The target is human UPF0696 protein C11orf68.

Target sequence: EDGFTAEHLAAEAMAADMDPWLVFDARTTPATELDAWLAKYPPSQVTRYGDPGSPNSEPVGWIAVYGQGYSPNSGDVQGLQAAWEALQTSGRPITPGTLRQLAITHHVLSGKWLMHLAPGFKLDHAWAGIARAVVEGQLQVAKVSPRAKEGGRQVICVYTDDFTDRLGVLEADSAIRAAGIKCLLTYKPDVYTYLGIYRANRWHLCPTLYESRFQLGGSARGSRVLDRANNVELT

Starting binder sequence: SPEEIREEIEELLEKAEELLEEAEKLFKEGVDPRKAKELLMEVFKLLMEALRLAEKLGNRELLERAYELIRRAWELLLKLRELLK

Structure prediction before any mutation:
């Protein structure tokens, strides 16, 4: 039963992409304005559909911070989708290597570290730390979901520009930990998101490429990172 | 009963396909992409329930029908994202 809720949640996340976003864009906004913006739009109080008493009167799909060096590049998403459709009808095996090659071929290389937190001070504090790291240049771009009416955990997504660049992905993990984040992180390439492939999928693919667990005093990185595809600890 | 479950799955798939065809038409005509989005969210809701029941029943034919409709719905959702974003 629960495996199929992942596809519904993925569709809801994609629908949120289509609603307005609240954005702090460091490329056009002075860094000195960040703290006021964070105070105005804490993710625990910004509501998905503009509830009475919230800081927003209209729907918000995502709250985002773009760093000074952020250069949007979604790649060839339309070509990716077409190739994916052709592959599904071809009879050829669908494997993690197949998805990696599709992503490389169509330049859909971005991915994200994910963390899930309940609404409240802990979420807002974590988001503020991530947002500052983005504005200061340690991270490129991040977003956080707004508060849903029914409650539940919210998600912070911290993007990297190339999931095949393992060092870059690990550097982002380190920057997240330096911002004081101690919760579990999972890393998912965007190719899986664009193709609608979540944990419970018919091909038994694992969209989580890496797991990061905070490690007090044990690692120079501050975390222990597992490569889920090969079941190998990287740190 | 298994026959009652099969009939329920077929009703869900039929309704999902009707809504999906309406959403595809709205998208193609460019008339009301927000309504197409709303219809698609209902389509996914129906398809997830159909898929859940079909998997419990172990019915491969119904599973394949559900997966094909999910594929079509996701394709349209991506197109809507590009349009509305």
């Amino acid at each position: 039963e629960d495996g199929f809720t992942a596809e519904h949640l993925a569709a809801e996340a994609m629908a949120a992409d289509m609603d307005p976003w609240l954005v702090f864009d460091a490329r056009t906004t002075p860094a000195t304005e960040l703290d006021a913006w964070l105070a105005k739009y804490p993710p625990s109080q910004v509501t998905r559909y503009g509830d009475p008493g919230s800081p927003n009167s209209e729907p918000v799909g995502w709250i985002a911070v773009y760093g000074q060096g952020y250069s949007p590049n979604s790649g060839d998403v339309q070509g990716l989708q077409a190739a994916w459709e052709a592959l599904q009808t071809s009879g050829r095996p669908i494997t993690p290597g197949t998805l990696r090659q599709l992503a490389i071929t169509h330049h859909v290389l971005s991915g994200k570290w994910l963390m899930h937190l309940a609404p409240g001070f802990k979420l807002d504090h974590a988001w503020a730390g991530i947002a500052r790291a983005v504005v200061e240049g340690q991270l490129q771009v991040a977003k956080v979901s707004p508060r849903a009416k029914e409650g539940g955990r919210q998600v912070i997504c911290v993007y990297t520009d190339d999931f095949t660049d393992r060092l870059g992905v690990l550097e982002a993990d380190s920057a997240i930990r330096a911002a004081g984040i101690k919760c579990l992180l999972t890393y998912k390439p965007d190719v899986y998101t664009y193709l609608g492939i979540y944990r419970a999928n018919r091909w038994h693919l694992c969209p989580t490429l890496y797991e990061s667990r905070f490690q007090l005093g044990g690692s120079a990185r501050g975390s222990r990172v597992l490569d889920r595809a090969n079941n190998v600890e990287l740190t | 009963s298994p026959e009652e479950i099969r009939e329920e799955i077929e009703e869900l798939l039929e309704k999902a396909e009707e809504l999906l065809e309406e959403a595809e038409k709205l998208f193609k005509e460019g008339v009301d992409p927000r309504k197409a989005k709303e219809l698609l969210m209902e389509v996914f809701k129906l398809l997830m329930e159909a898929l859940r029941l079909a998997e419990k029943l172990g019915n491969r034919e119904l599973l394949e029908r559900a997966y094909e409709l999910i594929r079509r719905a996701w394709e349209l959702l991506l197109k809507l994202r590009e349009l509305l974003k």

Every structure and binding effect described here, however plausible, is a computed prediction rather than a measurement.

## Variant 1

Binder F44 rests on target A11, and binder M48 on target F4, E7 and H8. After F44→L/M48→W, is predicted binding up, down or flat?

Up, slightly, making this the incumbent, the design to beat. L44 only grazes target A11, while W48 keeps the methionine's partners and adds A11. The broad ring may cover this patch better, though neither replacement can be credited alone.

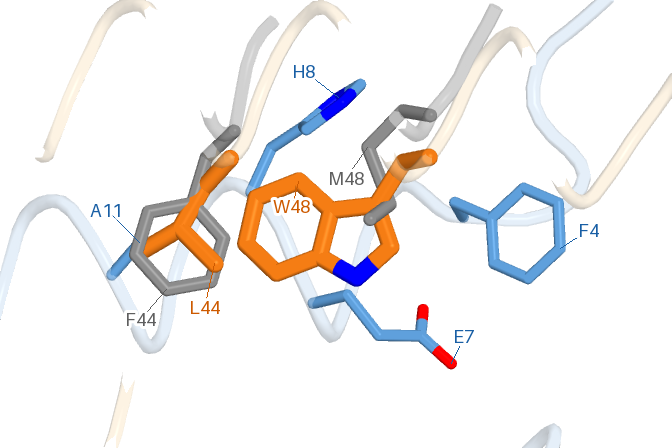
F44→L/M48→W, with old side chains gray, new ones orange, and target F4, E7, H8 and A11 blue. In every panel, a dashed line is a polar contact in that particular model; the discussion ignores those that don't recur across predictions.

## Variant 2

Binder L44 scarcely reaches target A11. Is L44→M a gain, a loss or neutral for predicted binding?

A loss, so leucine stays. M44 and binder L77 now both contact target A11, but added contact does not help. Perhaps a longer, more flexible side chain is harder to accommodate here.

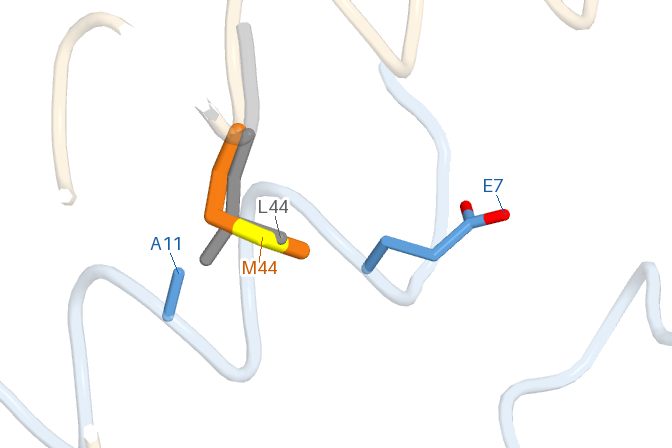
L44→M beside target E7 and A11.

## Variant 3

Binder L44 skims target A11, and binder L84 lies against target M18. Is L44→F/L84→F neutral for modelled binding?

No, it is detrimental, and the incumbent stands. Each ring meets the same partner as the leucine it replaces, while binder R34 loses a hydrogen bond to the target's M18 backbone. The extra bulk may shift how the helices sit.

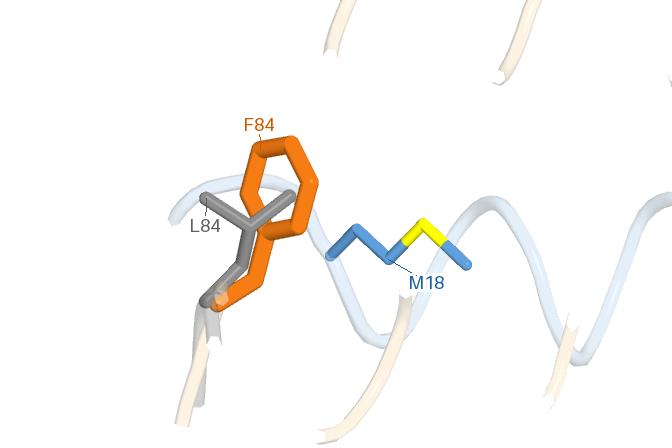
L84→F beside target M18.

## Variant 4

Binder K37 touches target M18 and forms a salt bridge with target D19, near the target's positive R48. Does K37→R send predicted binding up, down or nowhere?

Up, and R37 joins the incumbent. It keeps those neighbours, adds packing against target A15 and hydrogen-bonds to that residue's backbone. Arginine's broad charged tip probably serves the backbone and the acid together better than lysine does.

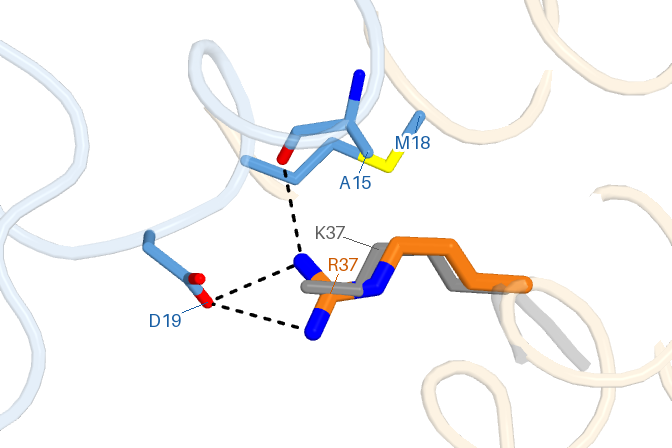
K37→R with target A15, M18 and D19.

## Variant 5

Binder R37 engages target A15, M18 and D19, binder L44 grazes target A11, and binder K45 has no steady partner. For predicted binding, is R37→K/L44→F/K45→L a gain, a loss or neutral?

A large loss, and nothing is kept. K37 retains arginine's partners, F44 meets target A11, and L45 reaches target H8. Binder W74 trades a hydrogen bond to the target's T193 backbone for contact with target L195. Undoing two earlier replacements may be the cost, but the contacts hardly explain its size.

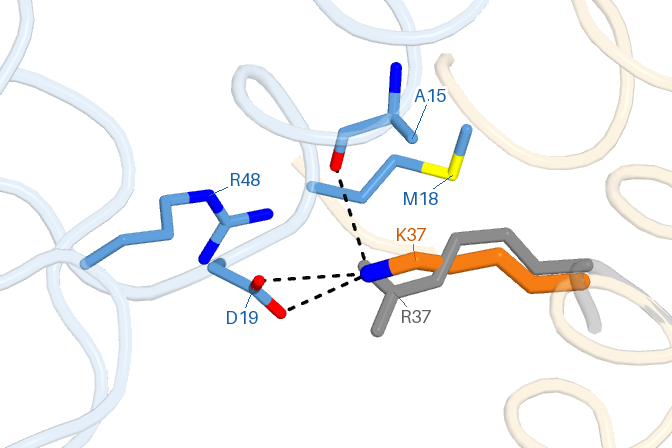
R37→K with target A15, M18, D19 and R48.

## Variant 6

Binder E82 has no steady target contact, while binder R37 holds target A15, M18 and D19, and binder L44 skims target A11. Is R37→K/L44→F/E82→R neutral as far as computed binding goes?

No, it is strongly detrimental and is dropped. R82 touches target Q78 and hydrogen-bonds to target Q81. However, binder K37, W48 and W74 let go of target A15, A11 and T193, respectively, which may outweigh the new contacts.

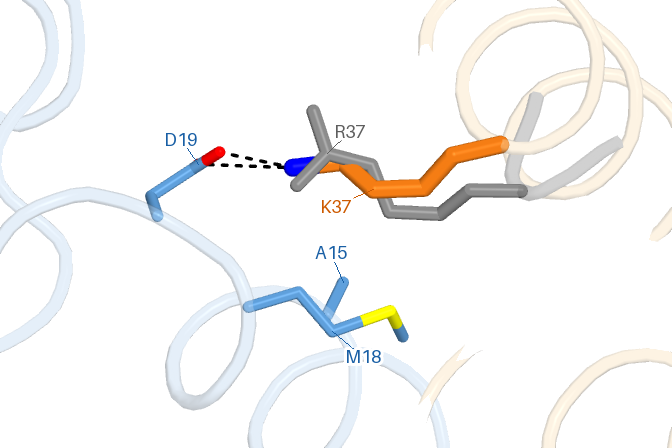
R37→K near target A15, M18 and D19.

## Variant 7

Binder E75 sits near another acid, target E85. R37→K/L44→F/E75→R reverses its charge and again alters the residues facing target A15, M18, D19 and A11. Is expected binding up, down or flat?

Down, leaving the incumbent in place. R75 forms a salt bridge with target E85, but binder R71 loses its own, so the pairing seems merely to change hands. Binder W48 also loses target E7 and A11.

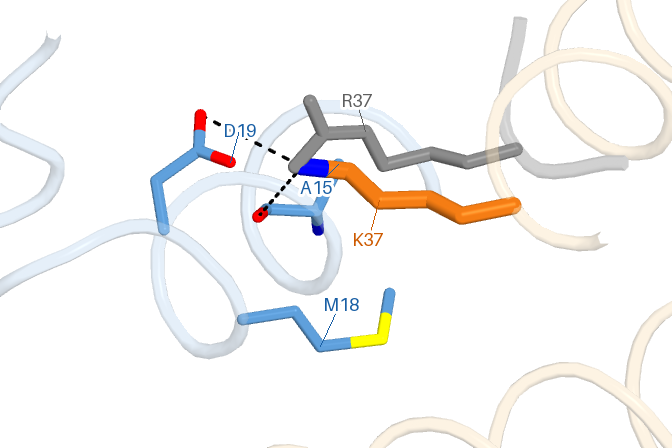
R37→K alongside target A15, M18 and D19.

## Variant 8

Binder L44 brushes target A11, binder E75 neighbours target E85, and binder E82 lacks a steady partner. Would you label L44→F/E75→M/E82→M a gain, a loss or neutral for predicted binding?

A loss, and it is discarded. F44 contacts target A11, M75 lies on target Q81 and L195, and M82 on target V77 and Q78. These contacts do not explain the decline. F44, shared by several losing variants, is a suspect but is not isolated.

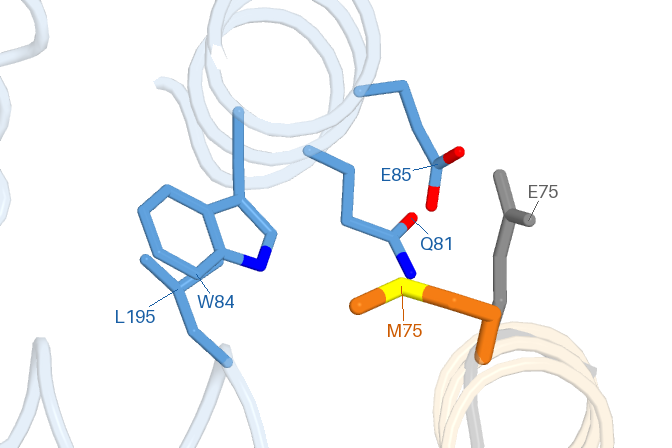
E75→M among target Q81, W84, E85 and L195.

## Variant 9

Binder L26, in the first helix, has no steady target contact, and binder E75 lies near the like charge of target E85. Is L26→K/E75→Q neutral for modelled binding?

No, it is beneficial, and both replacements carry forward. K26 still has no partner, whereas Q75 rests against target Q81 and makes a backbone hydrogen bond with it. Relief of charge repulsion is a plausible reason, although a contribution from K26 cannot be excluded.

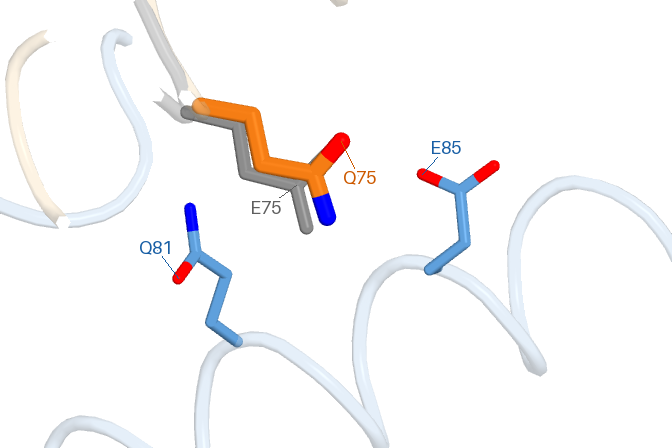
E75→Q with target Q81 and E85.

## Variant 10

Binder Q75 engages target Q81, binder L44 grazes target A11, and binder K26 has no target partner. After K26→L/L44→F/Q75→E, is predicted binding up, down or flat?

Far down, so the incumbent holds. E75 gives up target Q81 and again sits near target E85, F44 meets target A11, and L26 remains unpartnered. Renewed repulsion and extra bulk at position 44 probably add up.

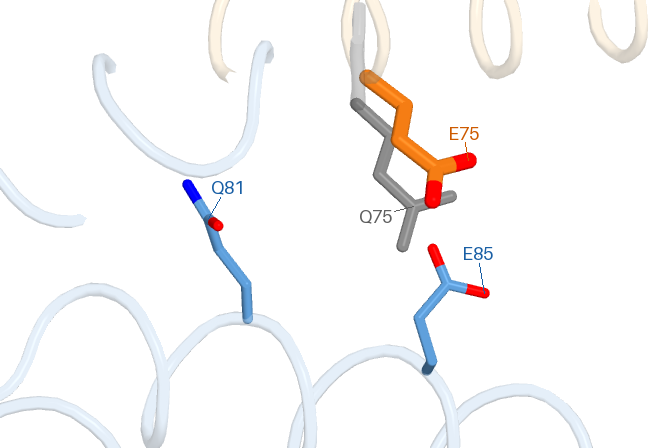
Q75→E with target Q81 and E85.

## Variant 11

Binder Y67 leans on target R202, while binder I70 makes no steady target contact. Does Y67→W/I70→V count as a gain, a loss or neutral for computed binding?

Neutral, and neither replacement is adopted. W67 keeps target R202 and adds target F4 and A200, while V70 finds no partner. The wider footprint apparently adds little.

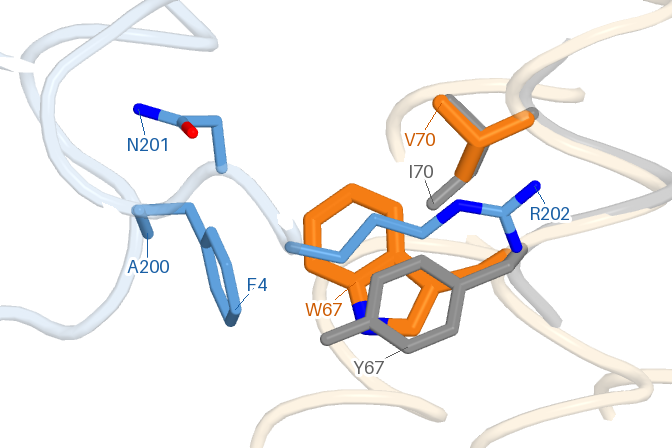
Y67→W/I70→V with target F4, A200, N201 and R202.

## Variant 12

Binder M41 covers target A11, E12 and A15. Binder W74 sits among target A10, A11, M14, G196 and Y198, hydrogen-bonding to the target's Y194 backbone. Binder R81 touches target M14, M18 and Y194 and pairs with target D17. Is M41→W/W74→Y/R81→K neutral for predicted binding?

No, it is severely detrimental and is rejected. The binder cannot be placed reliably, so its new contacts are unknown. W41 may crowd the target helix, Y74 may underfill the tryptophan's site, and K81 may lack arginine's reach, but their effects cannot be separated.

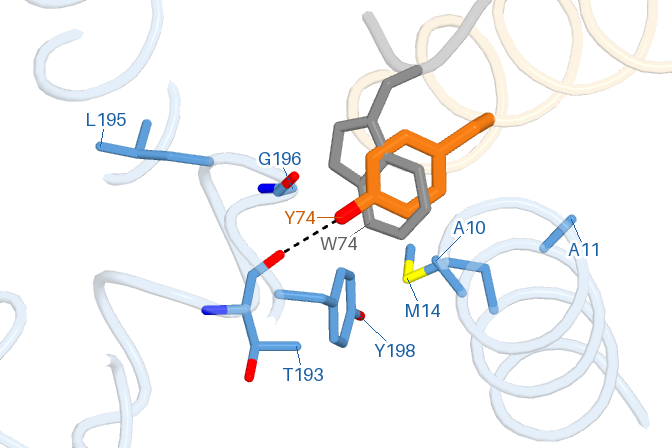
W74→Y with target A10, A11, M14, T193, L195, G196 and Y198.

## Variant 13

Binder Q75 contacts target Q81, and binder L78 touches target M14, V77, Q81 and Y194. With Q75→M/L78→V, is modelled binding up, down or flat?

Slightly up, giving a new incumbent. M75 preserves the backbone hydrogen bond with target Q81 and extends to target W84 and L195, while the smaller V78 keeps only target Q81 and Y194. Methionine plausibly suits those nonpolar neighbours, though the improvement belongs to the pair.

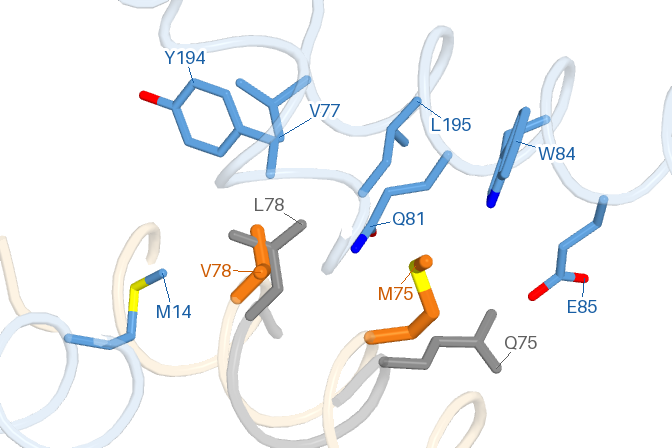
Q75→M/L78→V with target M14, V77, Q81, W84, E85, Y194 and L195.

## Variant 14

Binder R34 forms a salt bridge with target D19, binder L77 rests on target M14 and M18, and binder K79 just brushes target Q81. Is R34→Y/L77→D/K79→E a gain, a loss or neutral for expected binding?

A large loss, and the incumbent remains. No trustworthy bound arrangement emerges. Pressing an aspartate against two methionines is likely costly, as is removing the salt bridge, but neither is tested alone.

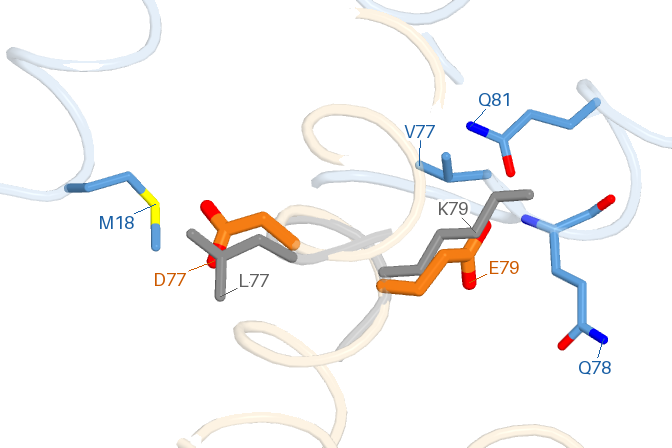
L77→D/K79→E near target M18, V77, Q78 and Q81, with the old binder overlaid on the new pose.

## Variant 15

Binder L44 skims target A11, and binder Y67 lies against target R202. Is L44→F/Y67→W a neutral change for predicted binding?

No, it is highly detrimental and is set aside. F44 meets target A11, and W67 contacts target E7 instead of R202. Binder R34, R37 and W48 lose their salt bridge or packing with target D19, A15 and F4, respectively. Such scattered losses suggest that the whole binder shifts.

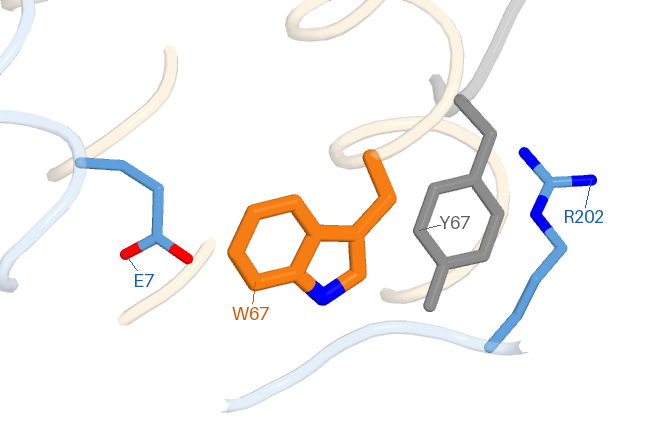
Y67→W with target E7 and R202.

## Variant 16

Binder Y67 still rests on target R202. After Y67→W alone, is computed binding up, down or flat?

Flat, so tyrosine stays. W67 touches target A200, N201 and R202, but binder E64 and R71 lose their salt bridges to target R202 and E85, perhaps cancelling any benefit. This implicates F44, alone or combined with W67, in the previous loss.

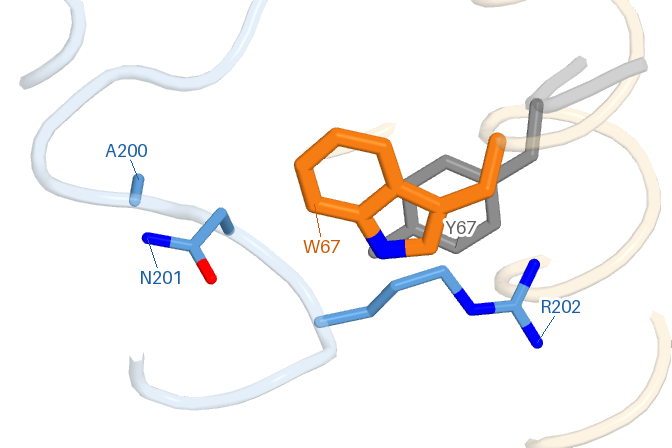
Y67→W with target A200, N201 and R202.

## What the target wants

The best design is variant 13, predicted to bind far better than the start. It carries L26→K/K37→R/F44→L/M48→W/E75→M/L78→V.

Final binder sequence: SPEEIREEIEELLEKAEELLEEAEKKFKEGVDPRKARELLMEVLKLLWEALRLAEKLGNRELLERAYELIRRAWMLLVKLRELLK

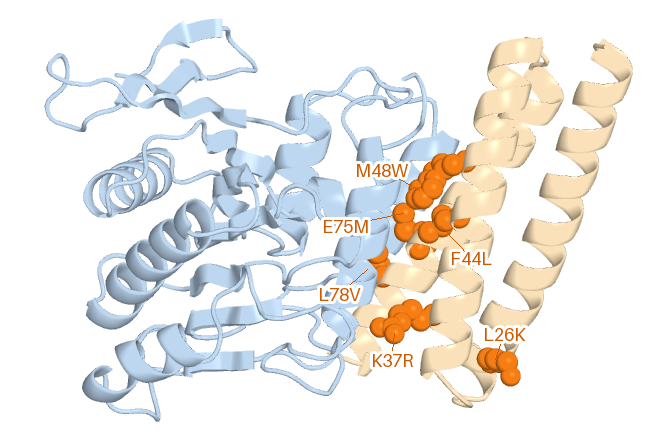
The final complex, with the target pale blue, the binder pale orange, and side chains that differ from the start as orange spheres.

The predictions favor a nonpolar face on the binder's second and third helices. Binder M41, W48, W74, L77 and L84 cover the target from F4 to M18, with W74 also reaching the target's T193 backbone. Arginines suit the bordering acids: binder R34 and R37 pair with target D19, binder R81 with target D17, and binder R71 with target E85. Of these, only R37 has its benefit shown in isolation.

They also favor leucine at binder position 44 and an uncharged side chain at 75, either glutamine or methionine, the latter kept together with valine at 78. Enlarging binder Y67 to tryptophan brings no predicted gain. The predictions argue against methionine at 44 and, from combined replacements, against phenylalanine there, an acid at 75 or 77, and disturbing binder M41, W74 and R81 together.